Changing an antibody Fv against a HicB-like antitoxin domain protein

The target is a HicB-like antitoxin of toxin-antitoxin system domain-containing protein from the TACK group.

Target sequence: MALRVGVIMHRDGDWYVAIDPITGVASQGKSIDEALRNFQEAFELWFENAESWERERAVKGEPVATMVVEIKI

Starting Fv, numbered sequentially along each chain, with its residues marked VH or VL: VH: EVQLVESGGGLIQPGGSLRLSCAASGLFLRFNYMHWVRQAPGKGLEWVSVLRNDGSTYYADSVKGRFTISRNNSKNTLYLQMNSLRAEDTAIYYCARLRSRSRLSWGQGTLVTVSS VL: DIQMTQSPSSVSASVGDRVTITCRASQGIRNKLAWYQQKPGKAPQLLIYAASKLQSGVPPRFSGSGSGTDFTLTITSLQPEDFASYYCQQGSRSPSLTFGGGTKVEIK

This is the structural model for those sequences.
């Protein structure tokens, strides 16, 4: 089964942090590619341990876009 | 590369307390499923506790109510607070990171001896 | 809780022998099973994950098979460094982990 997951990427010092805000699954890496690979493994682990309703919610989700917006402060 | 280094083991009398530490590098503990696993001398491996990425905790029945798993995210360190220790708690305690498909990455272990 | 029954508890073997170790899960765990080798005074080390996938750096004489409830670790030509204890482990559908009772492989 292939599942599409929306991922938000942020810097945390020298690390890249990949996050799925729907499930709360996150991981890190020294490069974007490493963070994404580690995220895929972390998501797989979460899915293995999730309750049925959590799995259904993740499967029904459809990623649309990730955007950066500027907020005047 | 992930490294897990346990410390805090030692000799303690029954009824005493110890806190074990597991310093982690190469990963953020807050994003991971972290376990304690112990091994009594000459015996097999016994699961003790888990702290999940969502903060939830679970314990083996043999330690429930006496042991507490926790972490300090700023130090990237996992802890096992062990209270009301018994002779049967004597073991090497391993910190382990759970990866997908049920595989573990292990630290080197720290020895806890509970003896009068 | 899923119980893991590992057999045999010990085996005496010679260098070059074929050794087979089995684990049975009390419930189906698909392929979510790992095998570990442990030498005296050392932490367990991963040999096989996902029932049949060889961990990087593990010699090809080690192999794993099975799915569902019945799993096998095979060493096709036992070497001197393979005299150790072996454990299966699962953590499927439970916050806990379960280990088999272990198999000590001893020199004959």
């Amino acid at each position: 089964m292939a599942l599409r997951v929306g991922v938000i990427m942020h810097r945390d010092g020298d690390w890249y942090v990949a996050i799925d805000p729907i499930t709360g699954v996150a991981s890190q890496g020294k490069s974007i590619d490493e963070a994404l690979r580690n995220f895929q493994e972390a998501f797989e682990l979460w899915f293995e341990n999730a309750e049925s309703w959590e799995r259904e919610r993740a499967v029904k989700g459809e990623p649309v876009a990730t955007m950066v917006v500027e907020i005047k402060i | 590369e992930v490294q897990l280094v346990e410390s805090g083991g030692g000799l303690i009398q029954p009824g005493g307390s110890l806190r074990l530490s597991c310093a982690a590098s190469g990963l953020f503990l807050r994003f991971n499923y972290m376990h304690w696993v112990r091994q009594a001398p000459g015996k097999g491996l016994e699961w003790v506790s888990v702290l999940r990425n969502d903060g939830s905790t679970y314990y083996a029945d043999s330690v429930k109510g006496r042991f507490t798993i926790s972490r300090n995210n700023s130090k990237n360190t996992l802890y096992l607070q062990m209270n009301s220790l018994r002779a049967e708690d004597t073991a090497i305690y391993y910190c382990a990171r759970l990866r997908s498909r049920s595989r573990l990455s292990w630290g080197q272990g720290t020895l806890v001896t509970v003896s009068s | 809780d899923i119980q893991m029954t590992q057999s045999p508890s010990s085996v005496s073997a010679s260098v070059g022998d074929r050794v087979t170790i089995t684990c049975r899960a009390s419930q189906g765990i698909r392929n979510k099973l790992a095998w570990y080798q442990q030498k005296p005074g050392k932490a367990p080390q991963l040999l096989i994950y996902a029932a049949s996938k060889l961990q990087s750096g593990v010699p090809p004489r080690f192999s794993g098979s099975g799915s569902g409830t019945d799993f096998t670790l095979t060493i096709t030509s036992l070497q001197p460094e393979d005299f150790a204890s072996y454990y299966c482990q699962q953590g499927s559908r439970s916050p806990s982990l379960t280990f088999g009772g272990g198999t000590k492989v001893e020199i004959k």

The structures and binding effects described here, however plausible, are computed predictions and have not been measured.

1. Looking at VH L27->S, F28->W and R30->I, the predicted binding verdict is strongly unfavorable. In the starting design, VH F28 rests against target D12, W15, V17 and Q28, and VH R30 forms a salt bridge with D12. The candidate cannot be placed reliably, so its contacts are unknown. An oversized ring or the lost charge pair could be responsible.

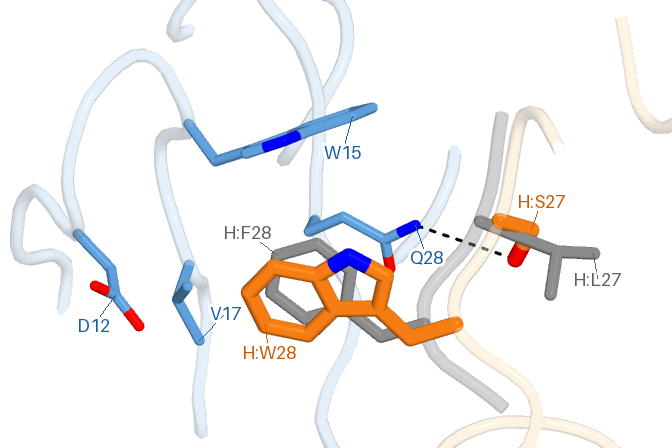
VH F28->W and L27->S beside target D12, W15, V17 and Q28, with old side chains gray, new ones orange and target residues blue. Each close-up shows one of several predicted models, with close polar atoms joined by dashes; some don't hold up in repeat predictions, and the text doesn't count them.

2. Given VH R97->K, R99->Y and S100->N, the model expects improved binding. VH K97 gains a salt bridge to target E41, while VH positions 99 and 103 lose theirs. VH Y99 still lies against E41, and VH N100 keeps serine's hydrogen bonds to E41 and E44 while adding packing against E41. A closer fit to this acidic helix may explain the gain. This becomes the running best.

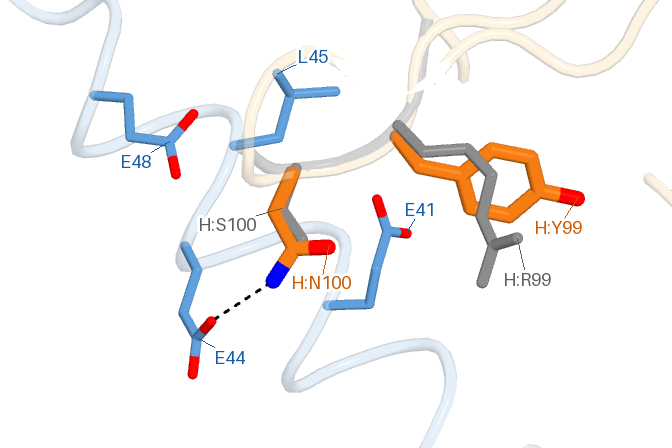
VH S100->N and R99->Y with target E41, E44, L45 and E48.

3. For predicted binding, VH F31->L with L98->E is very harmful. VH F31 normally covers target V17, A26 and S27, and VH L98 meets target L45. No dependable complex emerges, perhaps because leucine covers less of the strand, or because glutamate brings negative charge to a hydrophobic spot among acidic residues.

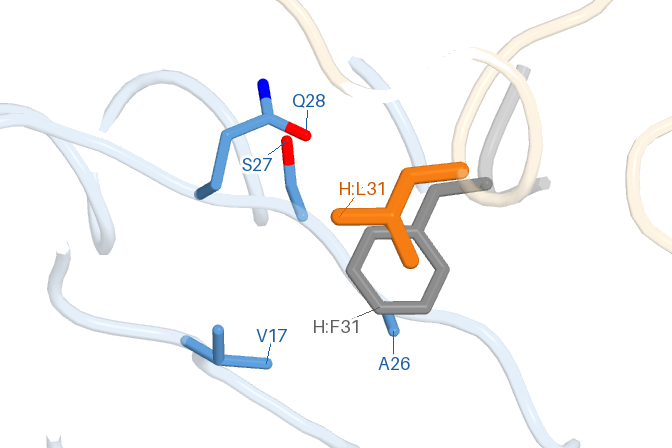
VH F31->L, laid onto the earlier design's pose, with target V17, A26, S27 and Q28.

4. In silico, the affinity of the VH L27->Y, F28->N and R101->G candidate falls far below the running best. Its placement is uncertain. Asparagine probably replaces VH F28 poorly against target W15. VH R101 bonds to target E48 through backbone, which glycine could also do, but added flexibility might unsettle the loop.

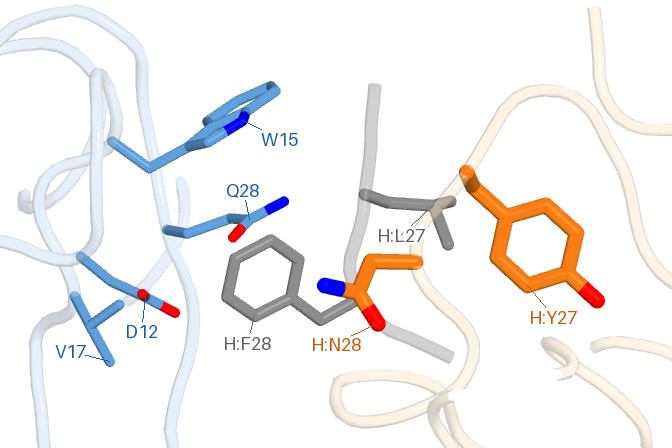
VH F28->N and L27->Y near target D12, W15, V17 and Q28.

5. Looking at VH F31->L, L98->Q and N100->S, the computed verdict is strongly unfavorable, with no reliable binding position. Serine at VH 100 works in the starting design, so suspicion falls more on removing the VH F31 ring from the target strand and putting a polar group beside target L45.

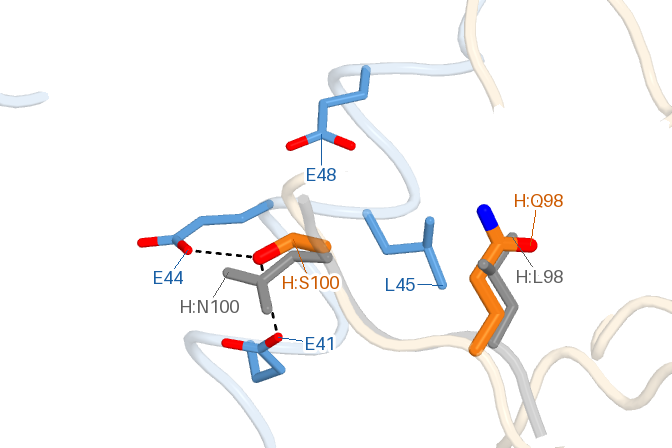
VH N100->S and L98->Q alongside target E41, E44, L45 and E48.

6. Given VH F28->L and N32->Q, binding is expected to improve. VH L28 keeps the contacts with target W15 and Q28, including the backbone hydrogen bond, so this position needs no aromatic ring. VH N32 only grazes Q28, whereas the longer glutamine reaches it with a hydrogen bond. Either change could help, and both carry forward.

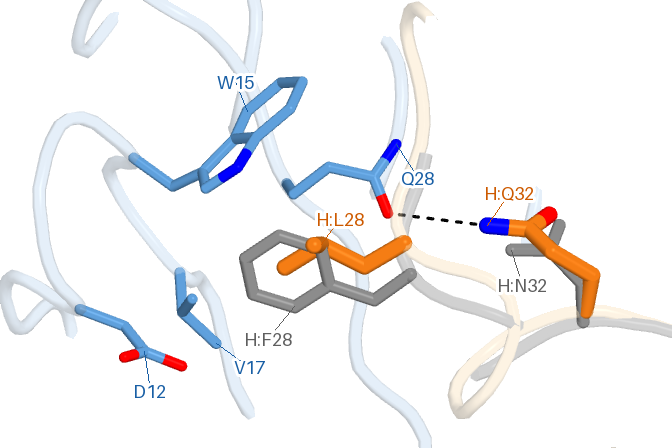
VH F28->L and N32->Q with target D12, W15, V17 and Q28.

7. For modelled binding, VH L28->F, Y99->Q and N100->S together are very harmful. The model cannot settle on a complex. Two changes restore starting residues, leaving VH Q99 as the novelty, in place of a ring that leans on target E41. That loss may matter, although the restored residues also have different neighbors now.

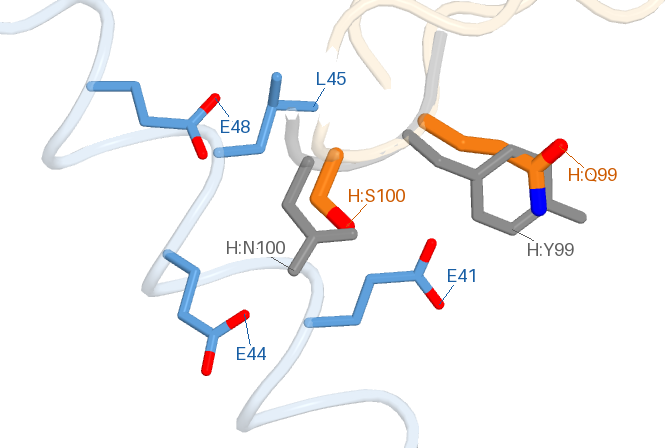
VH N100->S and Y99->Q beside target E41, E44, L45 and E48.

8. In silico, affinity with VH N100->L and VL K53->T improves over the running best. VH L100 gives up the hydrogen bonds to target E41 and E44 but stays against E44 and L45. Neither residue at VL 53 makes lasting contact. The binder also shifts: VH R30 replaces VH L28 and Q32 in bonding to target Q28, VH R52 pairs with target E54, and VH N53 bonds backbone to backbone with target A26. The gain may owe as much to this new seating as to leucine's hydrophobicity. Both changes stay.

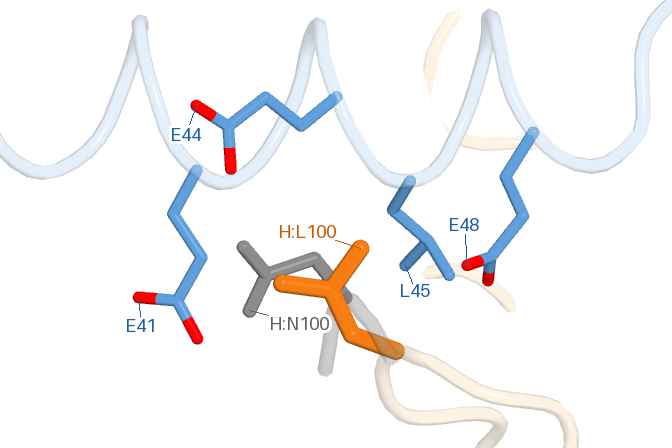
VH N100->L with target E41, E44, L45 and E48.

9. Looking at VH R52->H and VL K32->R, the predicted verdict is strongly unfavorable. The original residues form salt bridges with target E54 and E48 respectively, and the candidate finds no convincing fit. Histidine is shorter and mostly neutral, so it probably cannot hold E54. Arginine preserves the charge at VL 32, but its bulk could also cost something.

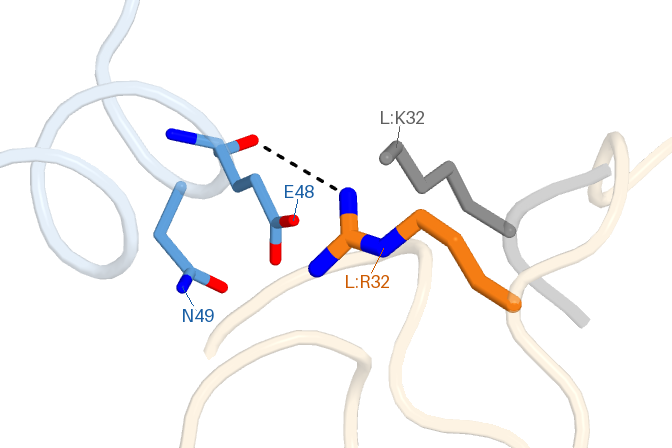
VL K32->R near target E48 and N49.

10. Given VH N53->S and L98->Q, the model expects greatly diminished binding. VH S53 loses asparagine's hydrogen bonds to the backbone of target A26 and A42, while VH Q98 still contacts target L45. The binder slides, recovering its older Q28 contacts and losing the VH R52 bridge to E54. This suggests VH N53 helps hold the newer seating.

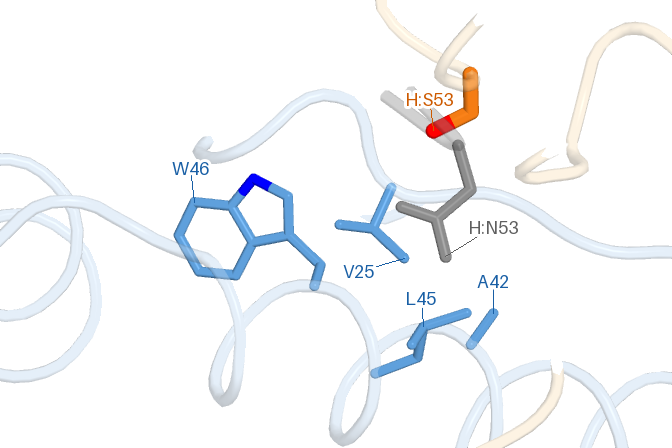
VH N53->S among target V25, A42, L45 and W46.

11. For predicted binding, VH F31->I, R52->L and L98->R are very harmful, and no trustworthy structure results. Together they remove the ring on the target strand, delete the charge paired with target E54, and put a long charged side chain beside target L45. Any of these could account for the drop.

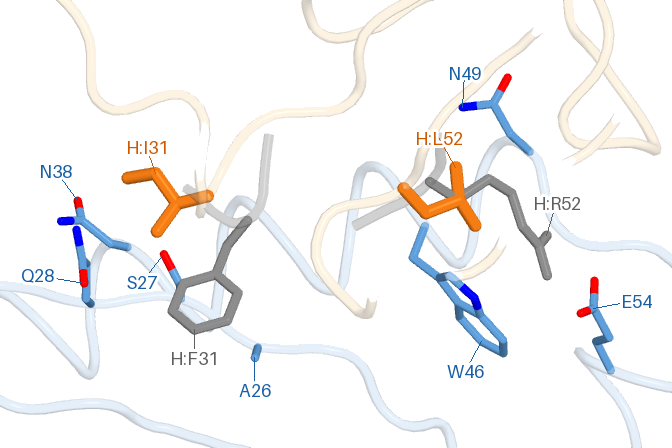
VH F31->I and R52->L, laid onto the earlier design's pose, with target A26, S27, Q28, N38, W46, N49 and E54.

12. In silico, affinity with VH D54->N, VH Y58->L and VL R93->N rises above the running best. VH D54 sits near acidic target E54, and VL R93 near basic target R55, so neutral amides plausibly relieve repulsion at both sites. VH N54 stays against target G24, V25 and W46, trading a hydrogen bond to W46 for one to the T23 backbone. VL N93 hydrogen bonds to R55, and VH 58 remains peripheral. All three carry forward, despite a lost backbone bond between VL S94 and target N49.

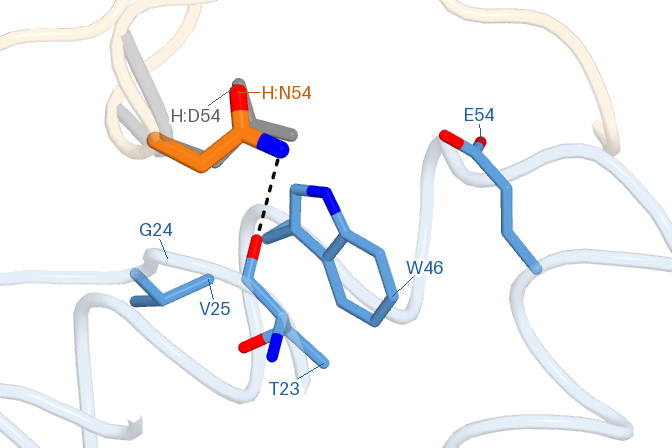
VH D54->N with target T23, G24, V25, W46 and E54.

13. Looking at VH F31->L, VH N53->L and VL N93->D, the computed verdict is strongly unfavorable. Aspartate might seem a good partner for target R55, but without a credible complex that pairing cannot be judged. Likelier problems are the missing VH F31 ring and the loss of the VH N53 amide, which bonds to the target A42 backbone.

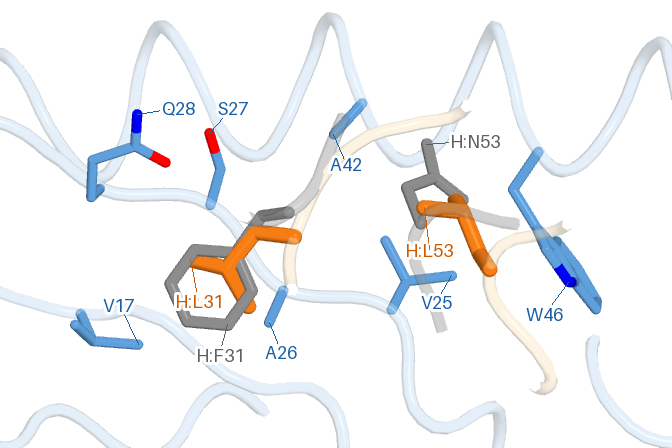
VH F31->L and N53->L beside target V17, V25, A26, S27, Q28, A42 and W46.

14. Given VH Y99->N, VH R101->I and VL G91->A, binding is expected to be much weaker. VH I101 loses the backbone hydrogen bond to target E48, VL A91 gains one to target N49, and VH 99 stays marginal. That exchange hardly explains so large a fall, though removing positive charge near an acidic helix may contribute.

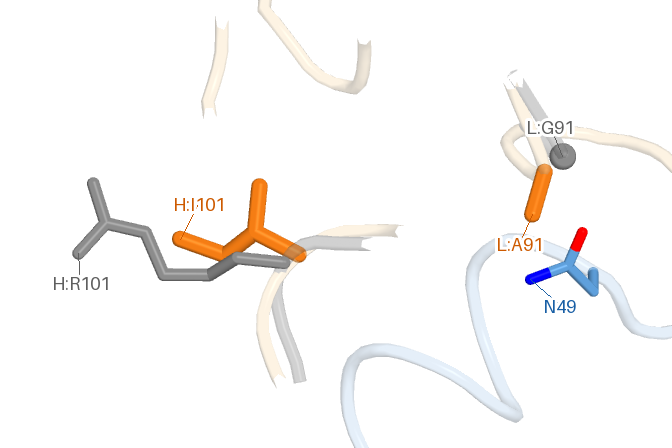
VL G91->A and VH R101->I with target N49, the old binder laid onto the new pose.

15. For modelled binding, VH R30->S, F31->W and Y99->L are very harmful. VH W31 keeps phenylalanine's contacts and adds a hydrogen bond to target Q28, while VH L99 only brushes target L45. However, VH S30 loses arginine's links to target D12 and Q28, and the VL K32 bridge to E48 disappears. The lost charge pairs probably outweigh anything tryptophan offers.

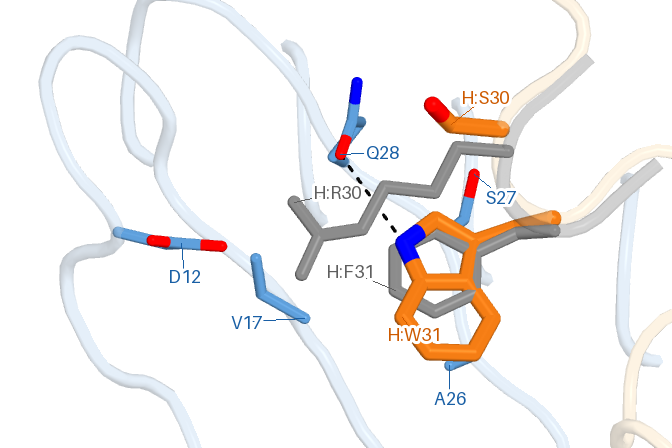
VH F31->W and R30->S near target D12, V17, A26, S27 and Q28.

16. In silico, affinity with VH R30->N and R52->E declines sharply from the running best, leaving the binding position unresolved. These arginines pair with target D12 and E54 respectively. Asparagine cannot form a salt bridge, and glutamate would presumably repel E54.

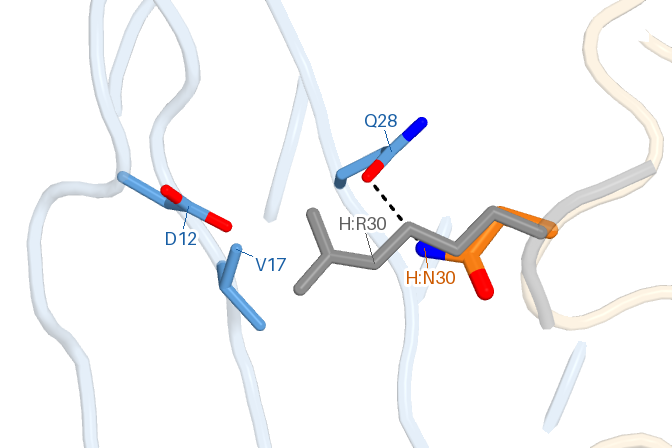
VH R30->N with target D12, V17 and Q28.

The overall best is candidate 12, which has a confidently modelled interface and is predicted to bind far better than the start. It carries VH F28->L, N32->Q, D54->N, Y58->L, R97->K, R99->Y and S100->L, plus VL K53->T and R93->N.

Final sequence: VH: EVQLVESGGGLIQPGGSLRLSCAASGLLLRFQYMHWVRQAPGKGLEWVSVLRNNGSTLYADSVKGRFTISRNNSKNTLYLQMNSLRAEDTAIYYCAKLYLRSRLSWGQGTLVTVSS VL: DIQMTQSPSSVSASVGDRVTITCRASQGIRNKLAWYQQKPGKAPQLLIYAASTLQSGVPPRFSGSGSGTDFTLTITSLQPEDFASYYCQQGSNSPSLTFGGGTKVEIK

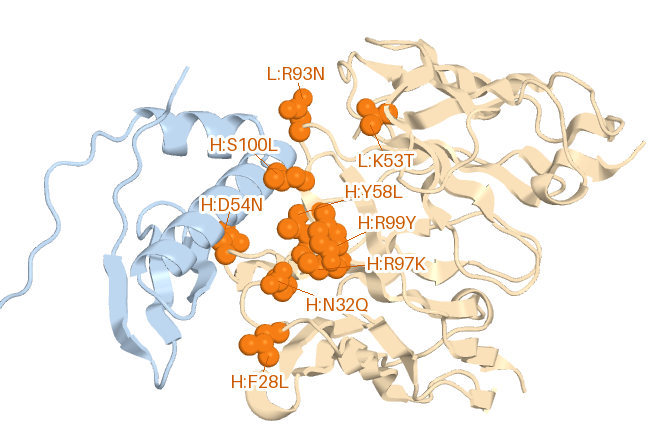
The final complex, with the target pale blue, the binder pale orange and side chains that differ from the start as orange spheres.

Because every candidate combines changes, preferences at single positions are inferences. The predictions favor hydrophobic cover on both the target's strands and its helix. That means an aromatic ring at VH 31 over target V17 and A26 to Q28, leucine at VH 28 against W15, and VH Y33, L98 and L100 around L45.

Around that core, they favor positive side chains facing target acids: VH R30 with D12, VH R52 with E54, and VL K32 with E48, which VH R101 also holds through a backbone bond. Neutral amides suit VH 53 and 54, where they meet target backbone, and VL 93, beside target R55.

The predictions argue against aliphatic replacements for VH F31, polar or charged residues at VH 98, and giving up VH N53 or the arginines at VH 30, 52 and 101. They also disfavor placing like charges next to target E54 and R55.